# Nanobody design against a Planctomycetota plasmid stabilization system protein

Target sequence: MDERPFWFHPDASAEVLVAHDRYGEVTFKLAERFQDELERSRQTITRGPQVWPEYLYGTQRYLLKGFPYFIVYRAVPDRIEIIAVAHERQRPGYWADRTVS

Starting nanobody sequence: QVQLVESGGGLVQSGDSLRLSCTASGRSIYLYNVGWYRQAPGKRRELVADITWFDNTKYADSVKGRFTISRDNTKDTVYLQMNSLKPEDTAVYYCNARRIGTDESYWGKGTQVTVSS

Structure prediction before any mutation:
């Protein structure tokens, strides 16, 4: 079990907000399901952050079940950094500038 | 709109513990960073502890090791467990919720904590 805290890049947090609010415009329950899936992803990634597929620029990705989003992250010594919460249709690597800060 | 209600304050003796609660209504607290602040008479309001929407925490140096902030999103509540209370901790305690990625911010009305020696 990895005990490193999660850190969200500010733009990744903004992506969570936009997605959550869009689902809430459909129904309150859909926004709750998105929220629950994000919480499940945290628990699943902390079980073994290294087991998920390698992705661009030294990151890994984790697909949210039931939603067209995936989490782009990287594990550094003191934290697990969430670089993007990316919609499947977005251009691969649009978040690359976030990995150089 | 989000309304925040603090509870759990009171009069206690030095060395005692209290647990403060900040309960939100009107909207889920999920996408909010929530902090506890305190203000003693004649002093500026100061940050005591903060918890992000994804459970990262910060503490003022004066309370590290004694206070613990936590959240329960299923109850829309953020807690401040205050152990080993000192007279210097006497203040009105306020919670503040700030929605991520926005300027949206809400304050509670506060709850008094008084620690006698």

The target is a plasmid stabilization system protein from Planctomycetota. The site spans a strand near its N-terminus and two helical stretches, one running through Ser13 to Asp21 and the other through Gln35 to Arg42. Residues are numbered sequentially along each chain, so nanobody positions do not follow an antibody numbering scheme.

In the starting design, Tyr30 and Leu31 of CDR1 lie against the target's helices. CDR2 brings Trp53, Phe54 and Asn56 to the strand, while its Asp55 forms a salt bridge with target Arg42. Arg99 and Ile100 of CDR3 meet the first helical stretch.

All structures and outcomes here come from computational prediction, and none has been measured. Each step mutates the parent, meaning the best design so far, and is compared with it.

## 1. Leu31→Thr

Leu31, in CDR1, rests against target Leu17 and His20. Relative to the parent, Leu31→Thr makes the nanobody a roughly equivalent binder in the prediction. Threonine keeps both contacts, and the neighboring Tyr30 gains one with target Leu38, which may offset the smaller, more polar side chain. The parent keeps leucine.

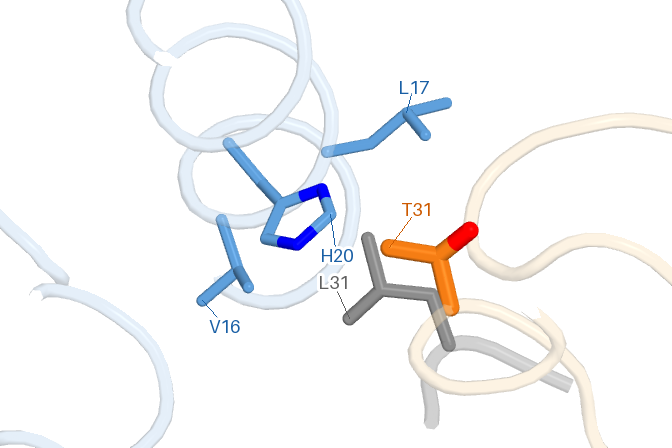
Leu31→Thr near target Val16, Leu17 and His20, with the old side chain in gray, the new one in orange and target residues in blue. Throughout, dashed lines are the polar contacts of just the one model drawn; only those that persist from model to model count as bonds in the text.

## 2. Gly101→Pro

Gly101, in CDR3, only grazes target Leu17. Introduced into this nanobody, Gly101→Pro is a predicted setback for binding. The variant cannot be placed reliably on the target, so its contacts are unknown. Proline restricts the backbone and removes its amide hydrogen, either of which could disturb the loop. The mutation is dropped.

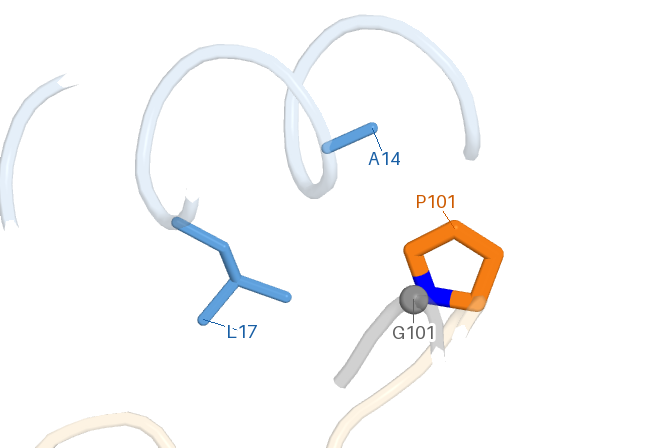
Gly101→Pro beside target Ala14 and Leu17.

## 3. Thr102→Phe

Thr102, the next residue in CDR3, also has only marginal contact with target Leu17. In the Thr102→Phe variant, modelled recognition of the target is far poorer than in the parent. No dependable binding arrangement emerges. A large ring may crowd this edge of the interface or reshape CDR3, but there are no contacts to confirm either idea. Threonine stays.

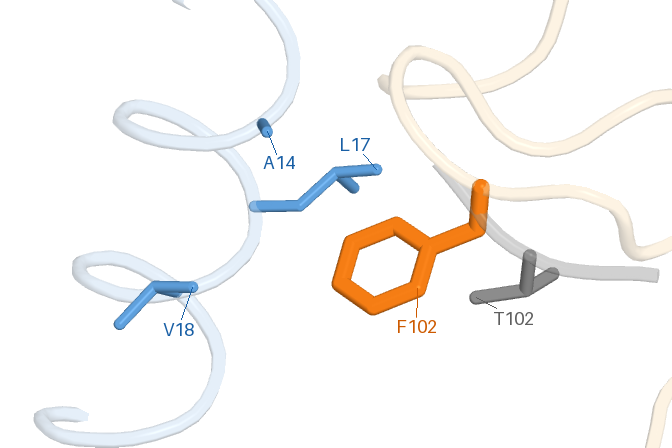
Thr102→Phe with target Ala14, Leu17 and Val18.

## 4. Tyr30→Trp

Tyr30, in CDR1, touches target His20 and Gln35, bridging the helical stretches. Tyr30→Trp is predicted to favor binding to the target.

Tryptophan keeps those contacts, reaches target Val16 and Leu38, and forms a hydrogen bond with target Glu39. The larger ring probably fills the space between the helices better, covering nonpolar side chains while offering its NH to a polar partner. Nanobody Trp53 also gains contact and a hydrogen bond with target Ser13. The Trp30 variant becomes the parent.

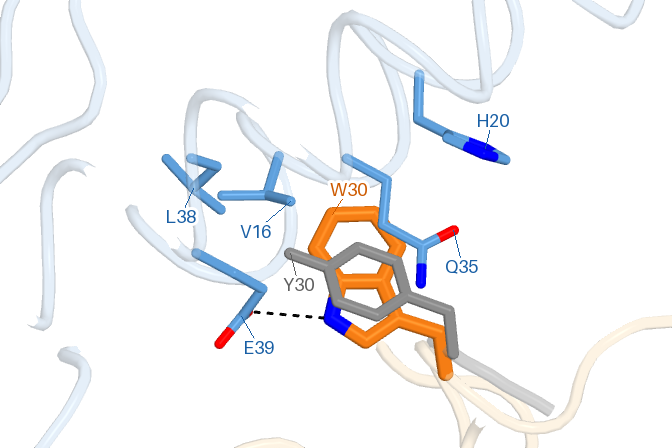
Tyr30→Trp among target Val16, His20, Gln35, Leu38 and Glu39.

## 5. Phe54→Met

Phe54, in CDR2, lies along the target's strand in this parent, against Phe6, Trp7 and Phe8. Compared with the parent, Phe54→Met makes the nanobody a much poorer predicted binder.

Methionine touches target Phe8 and Arg42 but leaves Phe6 and Trp7, and nanobody Trp53 loses its hydrogen bond to target Ser13. A flexible chain seems a poor substitute for a flat ring on this aromatic stretch, even though both are hydrophobic. Phenylalanine is retained.

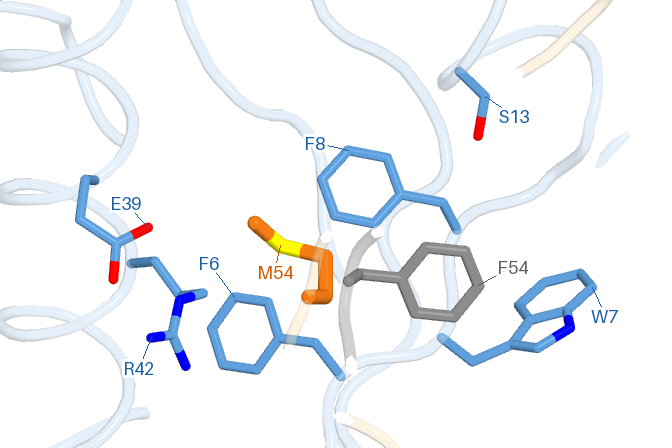
Phe54→Met with target Phe6, Trp7, Phe8, Ser13, Glu39 and Arg42.

## 6. Asn56→Val

Asn56, in CDR2, forms a hydrogen bond with the backbone of target Phe6. In this nanobody, Asn56→Val is a large setback for computed binding. Valine merely brushes target Pro5 and Phe6. Its side chain cannot hydrogen bond, so it likely leaves a polar backbone group without a partner and buries little in return. The parent is unchanged.

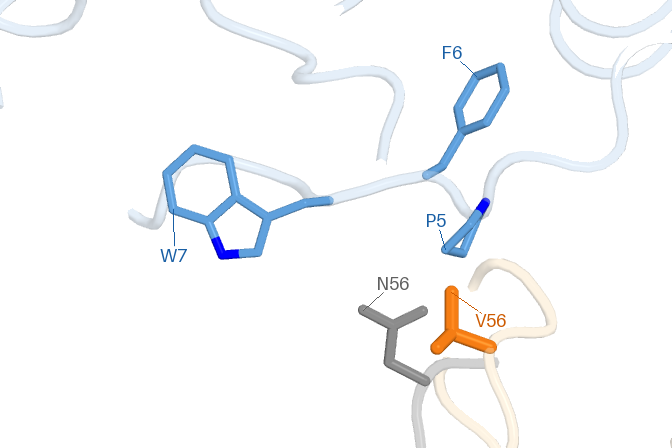
Asn56→Val next to target Pro5, Phe6 and Trp7.

## 7. Ile100→Leu

Ile100, in CDR3, sits against target Ser13 and Leu17. With Ile100→Leu, predicted recognition of the target falls far below the parent's.

Leucine touches only target Ser13, and the hydrogen bond between nanobody Trp30 and target Glu39 disappears. The isomers have the same volume, so shape is the likely cause: leucine branches one carbon farther from the backbone and may shift how the nanobody sits on the helix. The mutation is not kept.

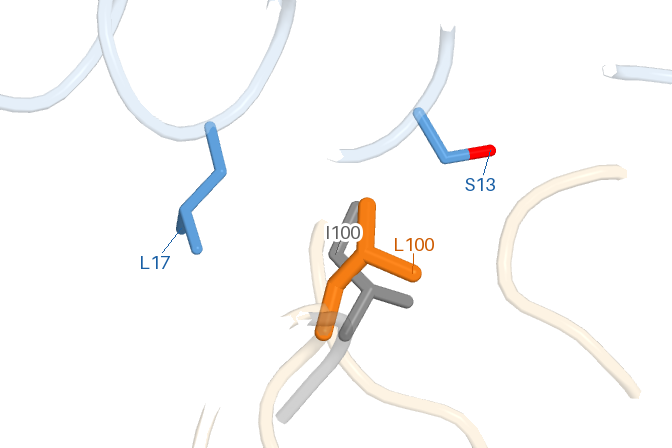
Ile100→Leu beside target Ser13 and Leu17.

## 8. Trp53→Tyr

Trp53, in CDR2, contacts target Phe8, Ser13, Val16 and Leu38, and hydrogen bonds to that serine. Trp53→Tyr strongly disfavors binding in the model.

The prediction does not settle on a trustworthy complex. Tryptophan spans the strand and both helical stretches, and tyrosine, with a smaller ring and a differently placed donor, probably cannot do the same. Trp53 remains.

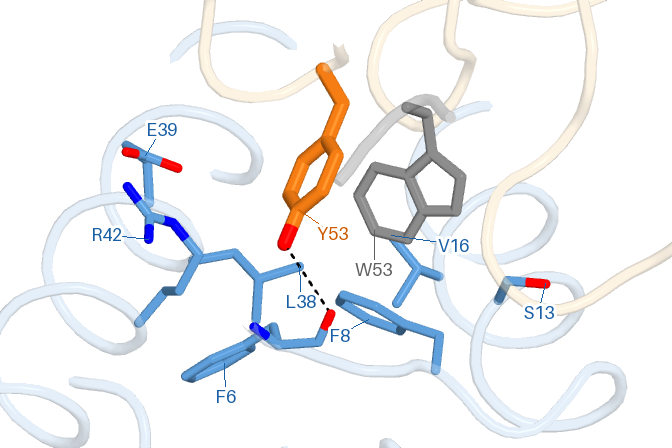
Trp53→Tyr amid target Phe6, Phe8, Ser13, Val16, Leu38, Glu39 and Arg42.

## 9. Arg99→Gly

Arg99, in CDR3, lies against target Leu17 and forms a salt bridge with target Asp21. Against the parent, Arg99→Gly is expected to make the nanobody a far poorer binder.

Glycine makes no consistent contact, and nanobody Trp53 loses its hydrogen bond to target Ser13. Nanobody Arg27 takes over the salt bridge with target Asp21, without rescuing the result. This suggests that Arg99 supplies more than charge, perhaps covering the leucine and steadying CDR3 as well. Arginine is kept.

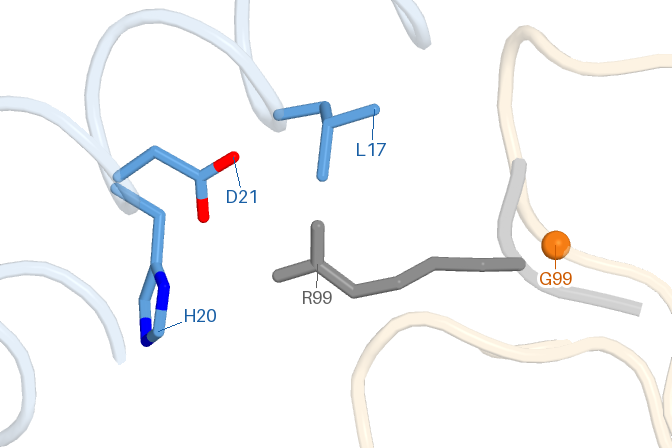
Arg99→Gly near target Leu17, His20 and Asp21.

## 10. Leu31→Thr

Leu31 still touches target Leu17 and His20, but its neighbor is now Trp30. Introduced into this parent, Leu31→Thr is a setback for predicted binding.

Threonine again keeps the local contacts, and nanobody Phe54 gains one with target Leu38. However, nanobody Trp53 loses both its packing and its hydrogen bond with target Ser13. The parent in step 1 had neither to lose, which may explain why the same mutation was tolerated there. Leucine stays.

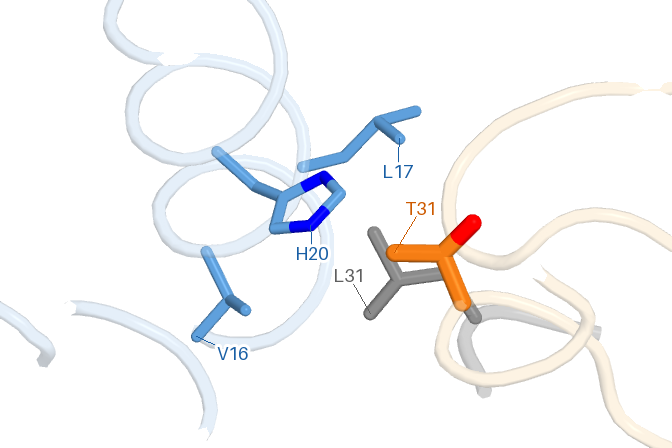
Leu31→Thr with target Val16, Leu17 and His20.

## 11. Gly101→Ala

Gly101 of CDR3 has no side chain and scarcely reaches target Leu17. In the Gly101→Ala variant, computed recognition of the target improves over the parent.

The added methyl group meets target Ala14. Alanine plausibly fills a small gap and limits the loop's flexibility without imposing proline's ring or removing the amide hydrogen. This variant, carrying Trp30 and Ala101, becomes the parent.

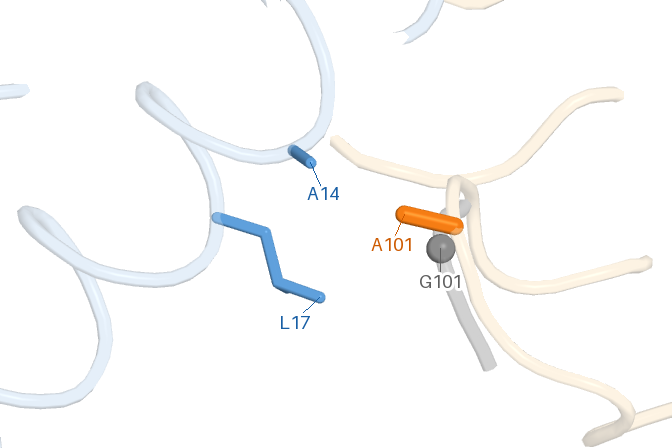
Gly101→Ala beside target Ala14 and Leu17.

## 12. Leu31→Val

Leu31 of CDR1 continues to rest on target Leu17 and His20. Leu31→Val is predicted to strongly disfavor binding.

Valine preserves those contacts, but nanobody Trp53 loses its packing and hydrogen bond with target Ser13, and nanobody Phe54 leaves target Trp7. Valine and threonine are both short and branched at the beta carbon, so leucine's reach may help seat CDR2 once Trp30 is present. Hydrophobicity alone does not seem to suffice. The mutation is discarded.

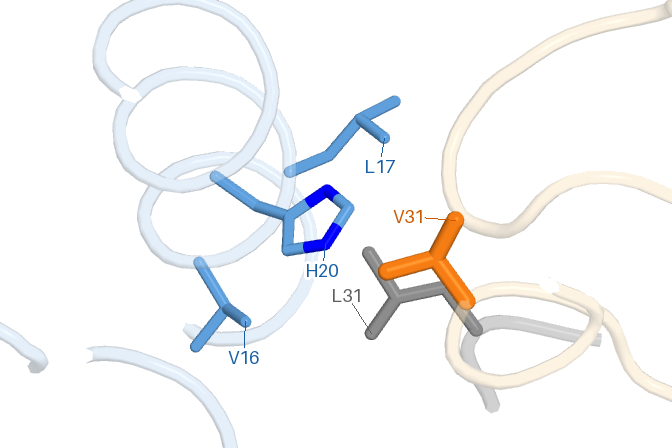
Leu31→Val near target Val16, Leu17 and His20.

## 13. Ile100→Val

Ile100 contacts target Ser13 and Leu17, now with Ala101 beside it in CDR3. Relative to the parent, Ile100→Val makes the nanobody a better predicted binder.

Valine touches only target Ser13, and nanobody Phe54 loses contact with target Phe6, so the contacts do not explain the gain. Leucine also gave up target Leu17 and fared far worse, though in a parent with Gly101. One possibility is that this position prefers the beta branching shared by isoleucine and valine, with the smaller residue fitting more easily. Val100 joins Trp30 and Ala101 in the new parent.

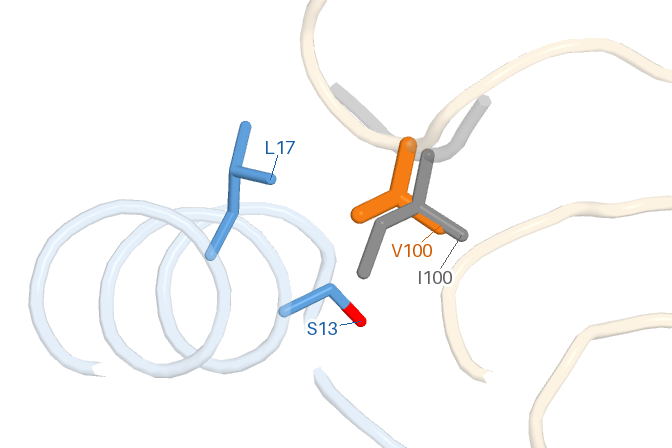
Ile100→Val against target Ser13 and Leu17.

## 14. Val100→Glu

Val100, in CDR3, lies against target Ser13. Placed in this nanobody, Val100→Glu is a major setback for modelled binding. The variant has no reliably predicted position on the target. Glutamate is longer, lacks beta branching and carries a charge that is probably costly to bury against this uncharged part of the helix. Valine is retained.

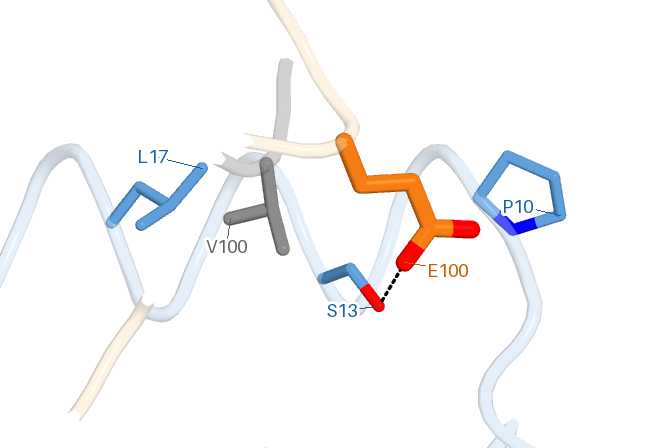
Val100→Glu with target Pro10, Ser13 and Leu17.

## 15. Trp30→Tyr

Trp30, in CDR1, contacts target Val16, His20, Gln35, Leu38 and Glu39, with a hydrogen bond to the glutamate. In the Trp30→Tyr variant, predicted recognition is poorer than in the parent.

Tyrosine falls back to target His20 and Gln35, as in the starting design. The reversal supports the reading that tryptophan's wider coverage and hydrogen bond still matter after the CDR3 mutations. Trp30 stays.

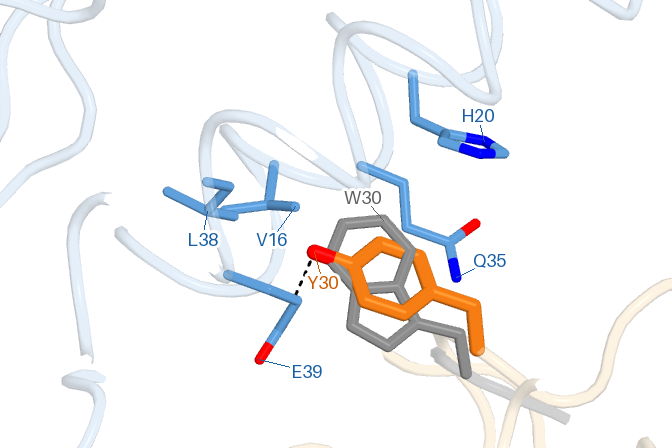
Trp30→Tyr among target Val16, His20, Gln35, Leu38 and Glu39.

## 16. Phe54→Leu

Phe54 of CDR2 now touches target Trp7 and Phe8. Phe54→Leu heavily disfavors binding in the prediction.

Leucine contacts target Phe6, Phe8 and Arg42 but not Trp7, while nanobody Trp53 loses its packing and hydrogen bond with target Ser13. The resemblance to methionine in step 5 suggests that the aromatic ring both suits the strand and helps position the adjacent tryptophan. The parent is unchanged.

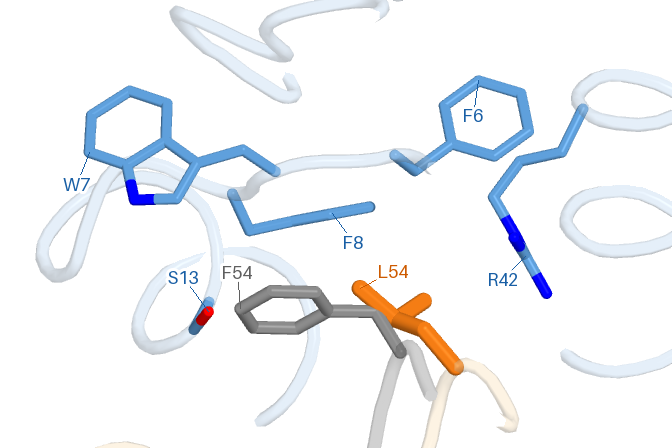
Phe54→Leu with target Phe6, Trp7, Phe8, Ser13 and Arg42.

## The best design

The best design comes from step 13 and carries Tyr30→Trp + Ile100→Val + Gly101→Ala. It is predicted to bind far better than the starting nanobody, and its interface is modelled with confidence.

Final nanobody sequence: QVQLVESGGGLVQSGDSLRLSCTASGRSIWLYNVGWYRQAPGKRRELVADITWFDNTKYADSVKGRFTISRDNTKDTVYLQMNSLKPEDTAVYYCNARRVATDESYWGKGTQVTVSS

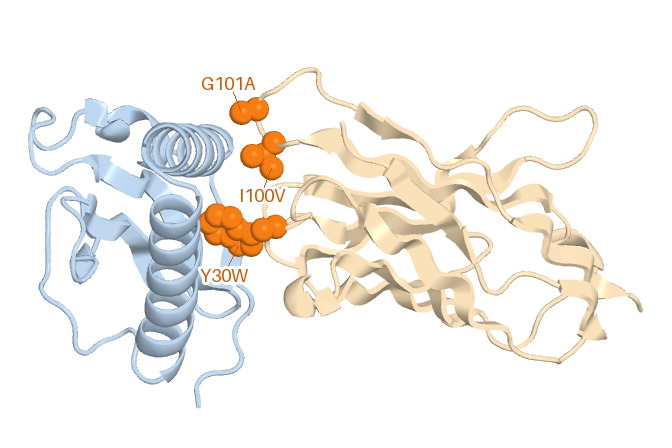
The whole final complex, with the target in pale blue, the nanobody in pale orange and the side chains that differ from the start as orange spheres.

## What this target wants from a binder

The predictions favor a core of large aromatic side chains. Nanobody Trp30 bridges the helices and hydrogen bonds to target Glu39, Trp53 links target Phe8 to Ser13, Val16 and Leu38, and Phe54 covers target Trp7 and Phe8. Tyrosine at either tryptophan, or an aliphatic replacement for the phenylalanine, weakens predicted binding. The hydrogen bond from Trp53 to target Ser13 deserves watching, since several unfavorable mutations elsewhere remove it.

Along the first helical stretch, the predictions favor nanobody Leu31 over shorter branched residues once Trp30 is present, and Arg99 for covering target Leu17 and pairing with Asp21. The next CDR3 positions do best with compact nonpolar side chains: Val100 against target Ser13 and Ala101 against target Ala14. Nanobody Asn56 is preferred to valine, although its backbone hydrogen bond is not among the final design's contacts.

In CDR3, the predictions argue against glycine at 99, leucine or glutamate at 100, proline at 101 and phenylalanine at 102. Throughout the site, they appear to reward side-chain shape more than added hydrophobicity.